The target is carbonic anhydrase, with this sequence: METRATCLNCMDGRVQLPVIHWIKENYHVDFVDVITEAGMDSVLAGQEDISEILRSIKVSVNINKSTRLFVVGHFDCRGNPVEEDAHRQQIIAAVKRLKPLWPAQQVAGLWVNKTWAVEVVA

The starting antibody Fv, numbered sequentially along its heavy (H:) and light (L:) chains, is: VH: EVQLVQSGAEVKKPGESLKISCKGSGYDFTDSLIGWVRQMPGKGLEWMGDIVIGRSTITYSEKFKVQVTISADKSISTAYLQWSSLKASDTAMYYCARMKIKYTGGSDNYFKYWGQGTLVTVSS VL: DIVMTQTPLSLSVTPGQPASISCRSSQSLVVLVGNYSLHWYLQKPGQSPQLLIYKASKRASGVPDRFSGSGSGTDFTLKISRVEAEDVGVYYCSQFLSGKVTFGQGTKVEIK

This is the structural model for those sequences.
């Protein structure tokens, strides 16, 4: 049976491969479904209407049977140009927002640092 | 073979400027984070800051942020540490060190390669 | 900034005896469960620092197996099972979480 994770990432092309590789390597999933926005961490933390993002998550979870959700922020994010501490708080807030919506799934927050290394925030 | 070769020892007076260098060889310089580490006489290691060469992204320790300037010249594979006005308290050994960057993930995130050090002596 | 605290700051060891160095961080160095942003360097007399252990427990290339690293969270240990004369120097723990580096104060290891 193929295993799936759901990645809620910034659209920035520089962070796609680092995050996909990290998730596959550390969680041994076969595929990573990718849902993007410019500055996903700020969108999930602050925007009231995230209905299109939620719809995409439902496809990943209900149809593709994803068991893990990841919210990603990254260094030098042009769609969310705030300092690292603010990014981390937004990632934490986003995870807190998503957990009650998908209580059967594991939800984690990830930070991509200046060397393209991935760190767990939440 | 990856090598980091630093410029030679310096003897300076307070108030003078100084720019020391760290030249990399045996590797694509742009796949590097080059850090600067101070060691005062008889003391431990202090990270001063670093530069991610391929992006020209500079990070400073808060302690050193206004005291030094970090830069690089990619065309000659060289990173720099610079003071506009030296103080006697700047007397120390200064090391450069390299972390390998891998833009597809799996960067080292530790200093695997170190220069030989540059001794800077500042006295009146 | 993450503060790294080493104990002891100085260690005098009879050749062939074990040595143990503690490093504590002011906050967790977890990158992932079982994966830590904690590294050890050795500076031998008159030399540049050299990488000894990375990610808490992994030996760098060429490092003898008498060196081992362990620990988790905020508490880490470097052990030398049998100290040899070539092991003399100052040992530093270091972290690289969130793109910033801090070092411990150093532990000077001597042969008595």
């Amino acid at each position: 049976m193929e295993t799936r994770a759901t990645c809620l990432n910034c659209m920035d092309g520089r962070v796609q491969l680092p995050v996909i590789h990290w998730i596959k390597e550390n969680y041994h999933v076969d595929f990573v479904d990718v849902i993007t926005e410019a500055g996903m961490d700020s969108v999930l933390a602050g925007q009231e209407d995230i209905s299109e993002i939620l719809r995409s998550i439902k496809v990943s979870v209900n149809i593709n049977k994803s068991t893990r959700l990841f919210v990603v922020g990254h260094f030098d994010c042009r769609g969310n140009p705030v300092e690292e501490d603010a990014h981390r708080q937004q990632i934490i807030a986003a995870v807190k927002r998503l957990k009650p919506l998908w209580p059967a799934q594991q939800v984690a927050g990830l930070w991509v640092n200046k060397t393209w290394a991935v760190e767990v925030v939440a | 073979e990856v090598q980091l070769v630093q410029s030679g020892a310096e003897v300076k007076k307070p108030g003078e400027s100084l720019k020391i260098s760290c030249k990399g060889s045996g590797y694509d310089f742009t796949d590097s984070l080059i850090g600067w580490v101070r060691q005062m006489p008889g003391k431990g290691l202090e990270w001063m800051g670093d530069i991610v060469i391929g992006r020209s992204t500079i990070t400073y320790s808060e302690k050193f942020k206004v005291q030094v300037t970090i830069s690089a010249d990619k065309s000659i594979s060289t990173a720099y540490l610079q003071w506009s006005s030296l103080k006697a308290s700047d007397t120390a050994m200064y090391y450069c060190a390299r972390m390998k960057i891998k833009y597809t993930g799996g960067s080292d995130n530790y200093f695997k390669y170190w220069g030989q050090g540059t001794l800077v002596t500042v006295s009146s | 900034d993450i503060v790294m605290t080493q104990t002891p700051l100085s260690l005098s060891v009879t050749p062939g005896q074990p040595a143990s160095i503690s490093c504590r961080s002011s906050q967790s160095l977890v990158v992932l469960v079982g994966n830590y942003s904690l590294h050890w360097y050795l500076q031998k007399p008159g030399q540049s620092p050299q990488l000894l252990i990375y990610k808490a427990s992994k030996r760098a290339s060429g490092v003898p197996d008498r060196f081992s690293g362990s620990g988790s969270g905020t508490d880490f240990t470097l052990k030398i099972s049998r100290v040899e004369a070539e092991d003399v120097g100052v040992y530093y723990c270091s972290q690289f979480l969130s793109g910033k580096v801090t070092f411990g104060q150093g532990t000077k290891v001597e042969i008595k």

All structures and outcomes here are computed predictions, not experimental measurements.

Problem. Does serine in place of H:Asn109, with asparagine in place of L:Ser98, strengthen or weaken the predicted complex?

Solution. It does neither, and the start remains the current lead. In CDR-H3, serine loses the hydrogen bond to target Thr115. In CDR-L3, asparagine keeps the bond to target Arg88 but drops those to Glu84 and Glu119. H:Arg55 gains contact with target Phe75, perhaps offsetting the losses.

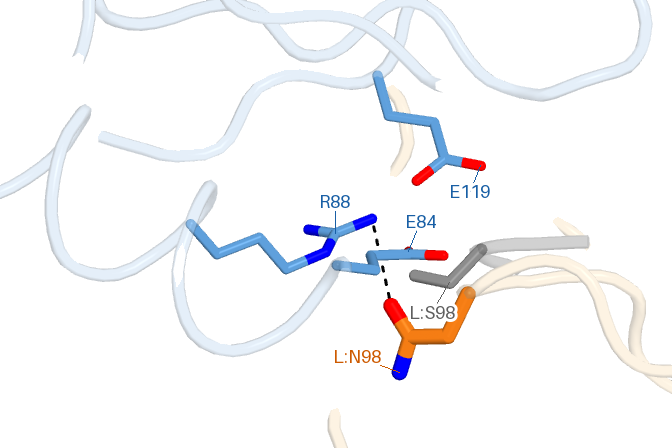
Asparagine (orange) in place of L:Ser98 (gray), with target Glu84, Arg88 and Glu119 (blue). These views use one predicted model apiece and draw its polar contacts as dashes; the text counts only contacts that most of the models share.

Problem. A colleague expects tryptophan in place of L:Gly99 to bind more poorly than the current lead. Does the prediction agree?

Solution. Yes, predicted binding is far poorer. This CDR-L3 glycine hydrogen-bonds through its backbone to target Lys114. The variant cannot be placed reliably, possibly because the large ring has no room.

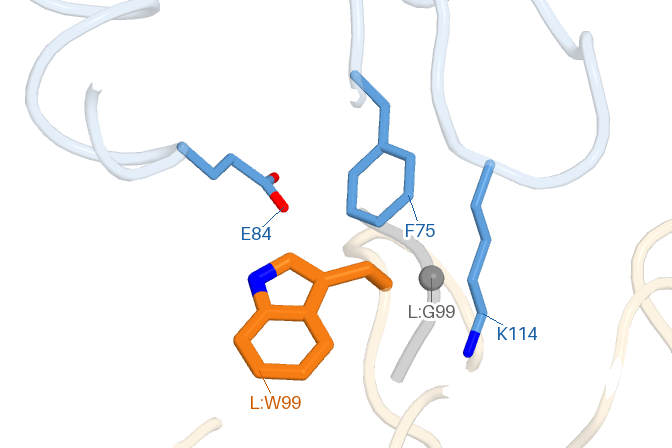
Tryptophan in place of L:Gly99, with target Phe75, Glu84 and Lys114.

Problem. With glutamate in place of L:Ser98, is the binder expected to hold the target better or worse?

Solution. Far worse, by prediction. Serine hydrogen-bonds to target Glu84 and Arg88, and through its backbone to Glu119. The variant has no dependable pose, but repulsion from those two glutamates is a plausible cause.

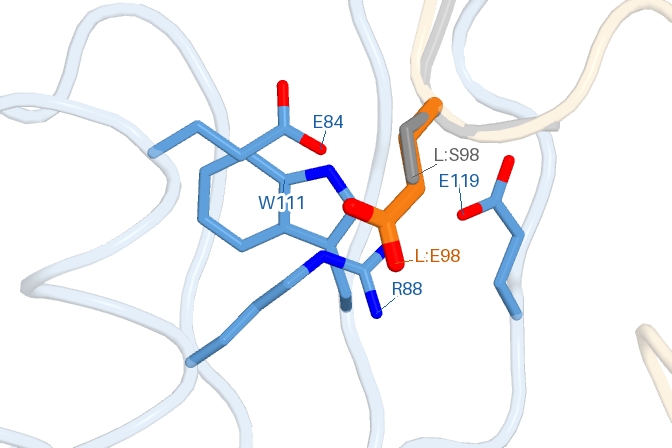
Glutamate in place of L:Ser98, laid onto the earlier pose, with target Glu84, Arg88 and Glu119.

Problem. Would asparagine in place of H:Arg55 be preferred for engaging the target?

Solution. No, the current lead is predicted to bind better. Its CDR-H2 arginine forms a salt bridge with target Asp76 and lies against Trp116, despite the like charge of Arg14 nearby. Short, neutral asparagine probably cannot do the same, though its placement is uncertain.

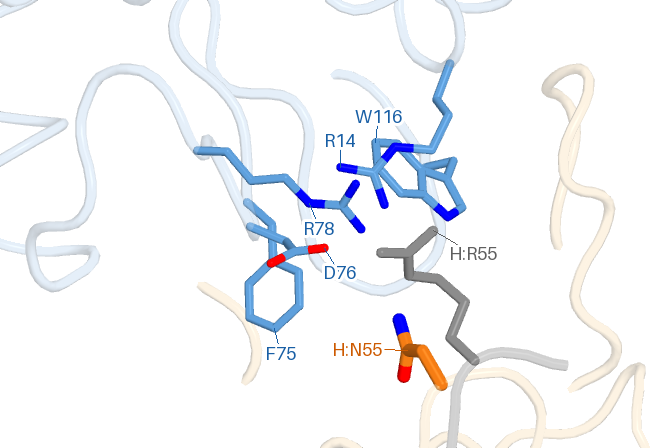
Asparagine in place of H:Arg55, with target Arg14, Asp76 and Trp116.

Problem. Give me a call on tyrosine in place of H:Thr104: keep, cut or indifferent?

Solution. Keep; predicted binding improves greatly, and this becomes the current lead. Where the CDR-H3 threonine offers a backbone hydrogen bond to target His21, tyrosine rests against both Leu17 and His21. Neighbouring H:Tyr103 now meets target Arg14 and bonds to its backbone, while H:Arg55 bonds to the backbone of target Lys114. The broad ring seems to cover the target helix better and settle the residues around it.

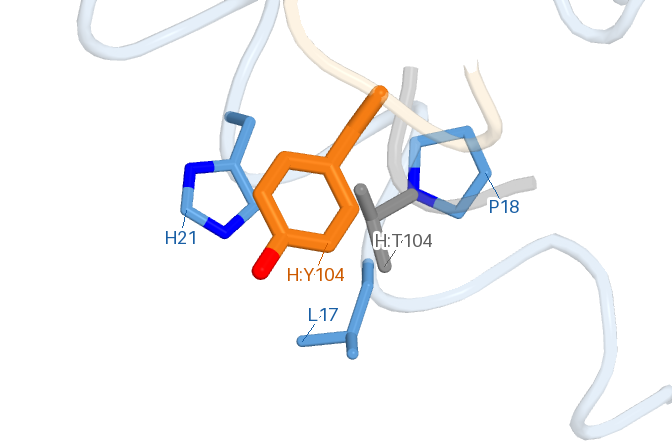
Tyrosine in place of H:Thr104, with target Leu17, Pro18 and His21.

Problem. Say whether phenylalanine in place of H:Tyr103 raises predicted binding.

Solution. It doesn't; it lowers it sharply, leaving no trustworthy pose. This CDR-H3 tyrosine nestles among target Arg14, Leu17, Pro18 and Trp116 and hydrogen-bonds to the Arg14 backbone. Phenylalanine lacks only the hydroxyl, which suggests that this bond anchors the ring.

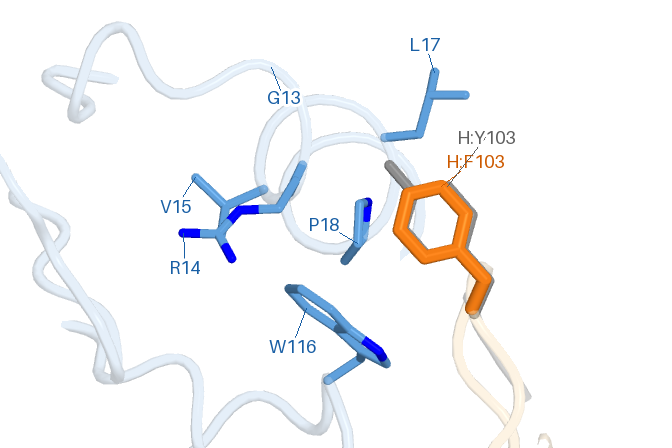
Phenylalanine in place of H:Tyr103, with target Arg14, Leu17, Pro18 and Trp116.

Problem. Does arginine in place of H:Thr59 strengthen or weaken the modelled complex?

Solution. It weakens it greatly. The CDR-H2 threonine hydrogen-bonds to target Lys114. No reliable arrangement emerges for arginine, whose length and positive charge probably suit a neighbouring lysine poorly.

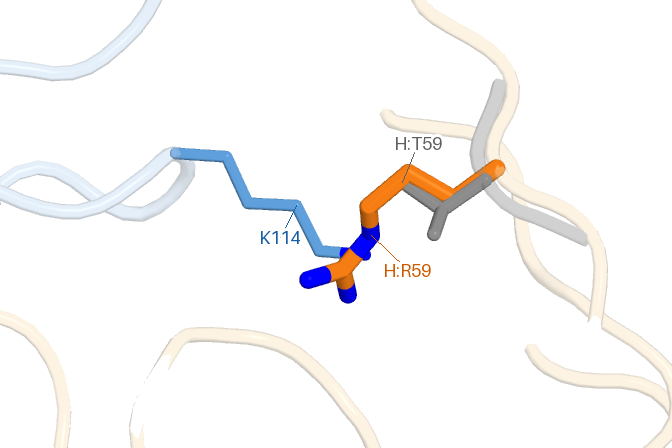
Arginine in place of H:Thr59, laid onto the earlier pose, with target Lys114.

Problem. My colleague thinks glutamate in place of H:Tyr103 binds more poorly than the current lead. What is your opinion?

Solution. The prediction sides with my colleague, by a wide margin, and the variant finds no convincing pose. Glutamate removes the ring that fits against target Leu17, Pro18 and Trp116. Any attraction to target Arg14 apparently cannot repay putting a charge on that nonpolar surface.

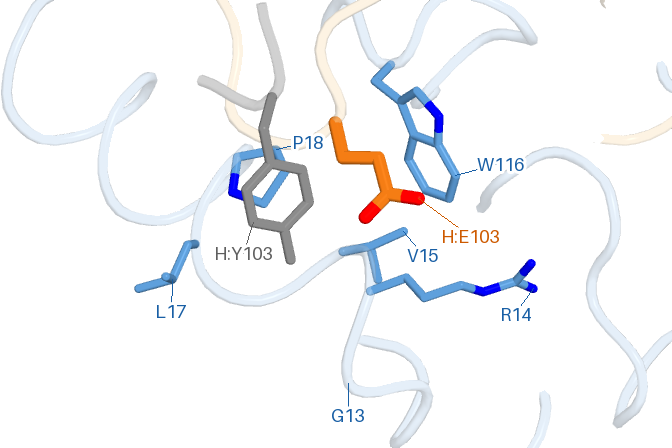
Glutamate in place of H:Tyr103, with target Arg14, Leu17, Pro18 and Trp116.

Problem. With valine in place of H:Ile101 and glycine in place of L:Leu32, is binding going to be better or worse?

Solution. It is predicted to be better, and both edits join the current lead. In CDR-H3, valine keeps isoleucine's contact with target Thr115. In CDR-L1, glycine gives up leucine's packing against target Trp22, Asn26 and Tyr27 and only grazes Val120. H:Arg55 gains packing against target Lys114, while L:Leu97 leaves target Glu119. These contacts do not readily explain the gain, and neither edit can be credited alone.

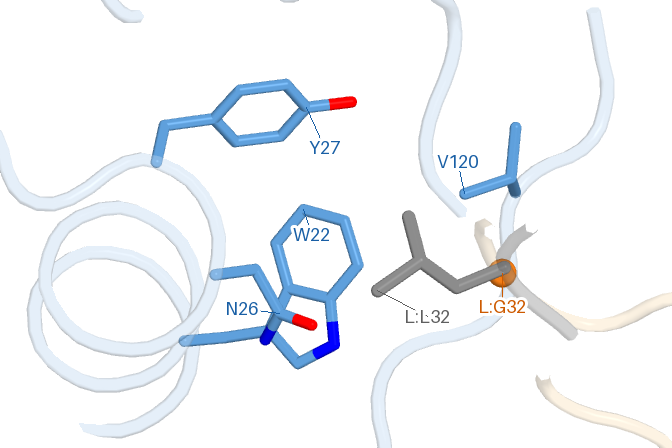
Glycine in place of L:Leu32, with target Trp22, Asn26, Tyr27 and Val120.

Problem. Would tyrosine in place of H:Gly105 be preferred over the current lead?

Solution. No, the current lead is expected to bind better. The CDR-H3 glycine makes no lasting contact, whereas tyrosine reaches target His21, and L:Val33 meets target Tyr27. However, H:Tyr103 loses target Leu17 and L:Phe96 loses target Thr115, so the added ring may displace more useful contacts.

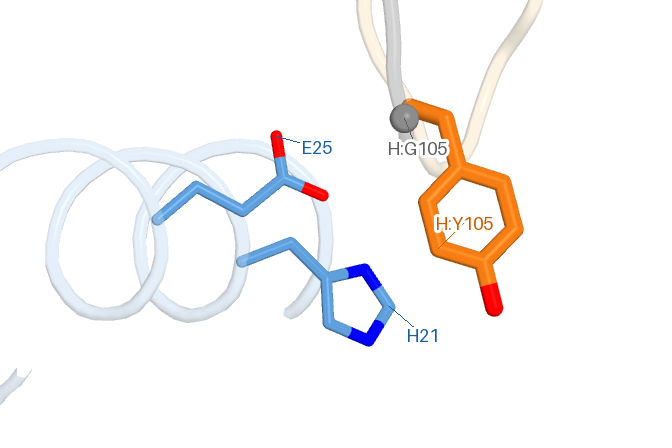
Tyrosine in place of H:Gly105, with target His21 and Glu25.

Problem. Give me a call on methionine in place of H:Arg55 with asparagine in place of L:Val31: keep, cut or indifferent?

Solution. Cut; predicted binding worsens greatly. Arginine by now lies against target Phe75, Lys114 and Trp116 and bonds to the Lys114 backbone; methionine retains only Trp116. In CDR-L1, asparagine, like valine, touches target Glu119 and bonds to the Val120 backbone. L:Ser98 loses its bond to target Glu84. Removing arginine is a likely cause, but the pair does not isolate it.

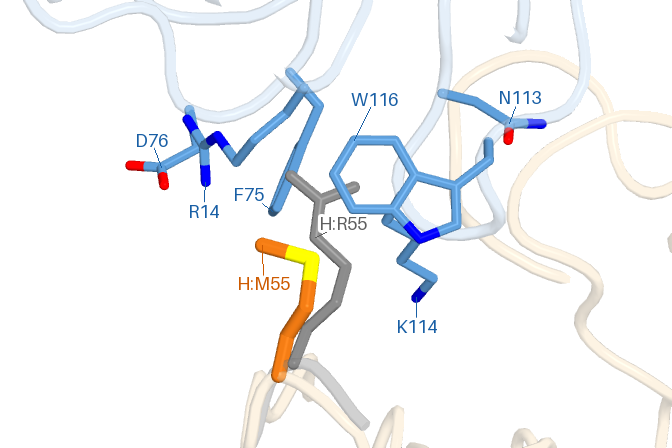
Methionine in place of H:Arg55, with target Phe75, Lys114 and Trp116.

Problem. Say whether serine in place of H:Arg55 raises computed binding.

Solution. It doesn't; it lowers it greatly. Serine holds none of arginine's contacts, and H:Tyr103 loses its bond to target Arg14 and its packing against Leu17 and Pro18. New light-chain contacts with target Asn26, Tyr27 and Glu119 do not compensate. Arginine thus appears to help seat CDR-H3 as well.

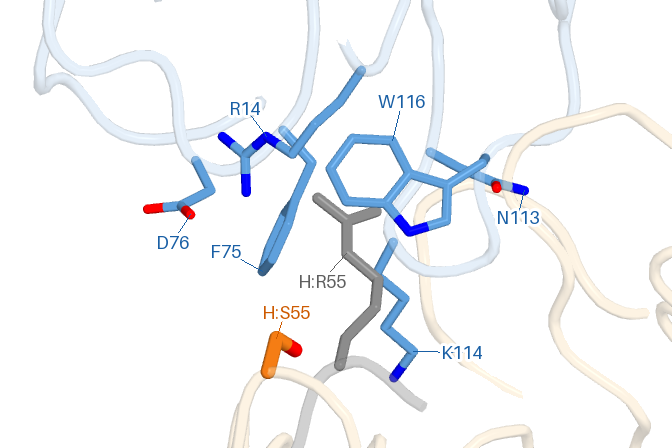
Serine in place of H:Arg55, with target Arg14, Phe75, Lys114 and Trp116.

Problem. Does phenylalanine in place of H:Tyr104 strengthen or weaken the predicted complex?

Solution. It does neither, so tyrosine stays. Both rings cover target Leu17 and His21, although H:Arg55 loses its packing against target Lys114 in the variant. The ring seems to do the work here, whereas H:Tyr103 next door also needs its hydroxyl.

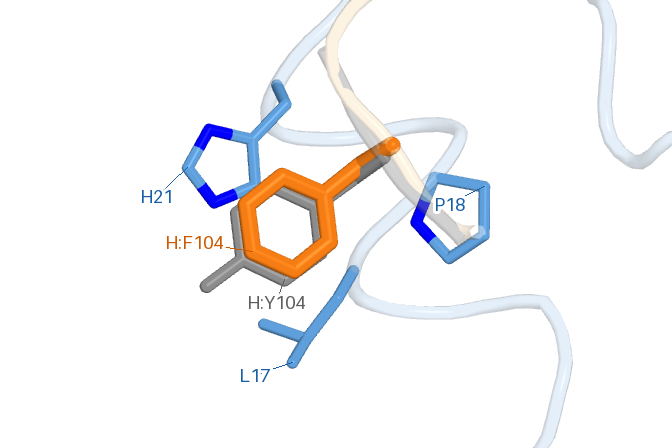
Phenylalanine in place of H:Tyr104, with target Leu17, Pro18 and His21.

Problem. Is it true, as my colleague thinks, that threonine in place of H:Asn109 binds more poorly than the current lead?

Solution. Yes, predicted binding falls. Threonine loses the hydrogen bond to target Thr115 and makes no stable contact instead. Yet serine loses the same bond in the first step without a net penalty, so the bond is an incomplete explanation. Threonine's branching, or the other differences between those designs, may matter.

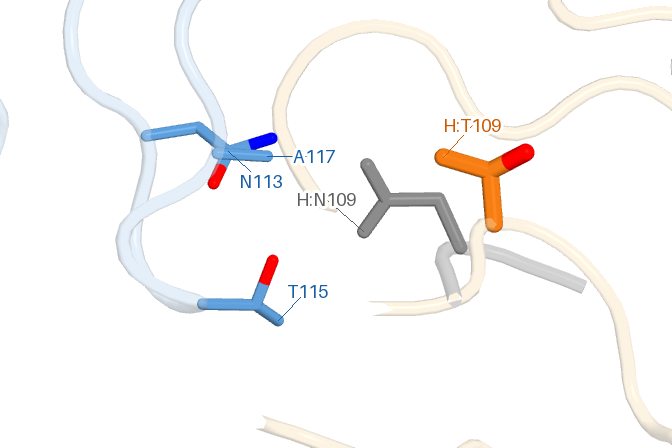
Threonine in place of H:Asn109, with target Asn113, Thr115 and Ala117.

Problem. With isoleucine in place of H:Val52 and aspartate in place of L:Gly99, is binding going to be better or worse?

Solution. Far worse, the prediction says. In CDR-H2, isoleucine touches target Lys114 as valine does. Aspartate keeps glycine's backbone bond to Lys114 and adds contacts with target Phe75, Glu84 and Asn113, but brings its negative charge close to Glu84. L:Val31 loses its backbone bond to target Val120, and H:Arg55 its packing against Lys114. Repulsion may contribute, and crowding would also fit the earlier tryptophan result, but the two edits cannot be separated.

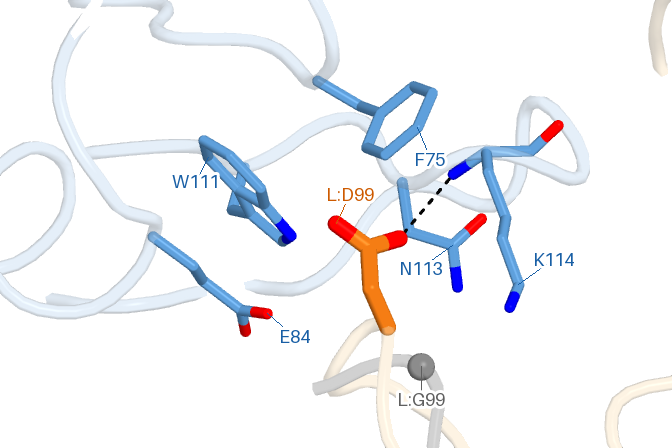
Aspartate in place of L:Gly99, with target Phe75, Glu84, Asn113 and Lys114.

The best design carries tyrosine in place of H:Thr104, valine in place of H:Ile101 and glycine in place of L:Leu32. It is predicted to bind far better than the start, with moderate confidence in the modelled interface.

Its sequence is: VH: EVQLVQSGAEVKKPGESLKISCKGSGYDFTDSLIGWVRQMPGKGLEWMGDIVIGRSTITYSEKFKVQVTISADKSISTAYLQWSSLKASDTAMYYCARMKVKYYGGSDNYFKYWGQGTLVTVSS VL: DIVMTQTPLSLSVTPGQPASISCRSSQSLVVGVGNYSLHWYLQKPGQSPQLLIYKASKRASGVPDRFSGSGSGTDFTLKISRVEAEDVGVYYCSQFLSGKVTFGQGTKVEIK

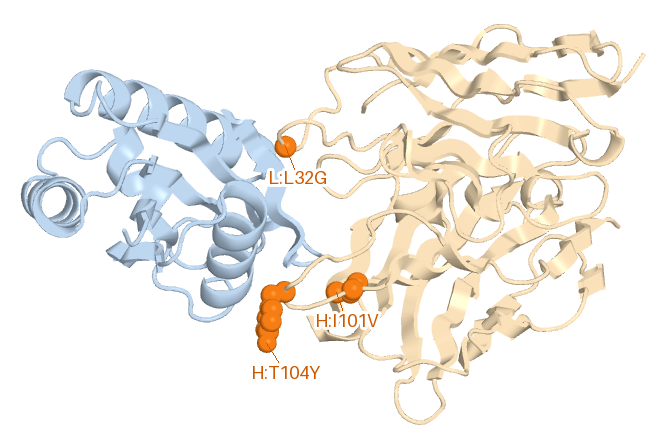
The whole final complex, target pale blue and binder pale orange, with side chains that differ from the start as orange spheres.

What, then, does this target want? The predictions favor two aromatic residues in CDR-H3: tyrosine specifically at H:103, bonding to the backbone of target Arg14, and either tyrosine or phenylalanine at H:104, covering target Leu17 and His21. They also favor arginine at H:55, reaching across target Phe75, Lys114 and Trp116.

Target Lys114 is the hub of the modelled interface, held by a salt bridge from H:Asp50, hydrogen bonds from H:Thr59 and the L:Gly99 backbone, and nonpolar contact from H:Val52 and L:Phe96. Around it, the predictions favor a small neutral polar residue at L:98 and asparagine over threonine at H:109. Smaller side chains at H:101 and L:32 are favored as a pair.

They disfavor positive charge at H:59, negative charge at L:98 or H:103, bulk in place of L:Gly99 or H:Gly105, and shortening H:Arg55. An added contact is no guarantee of better predicted binding, especially when it costs contacts elsewhere.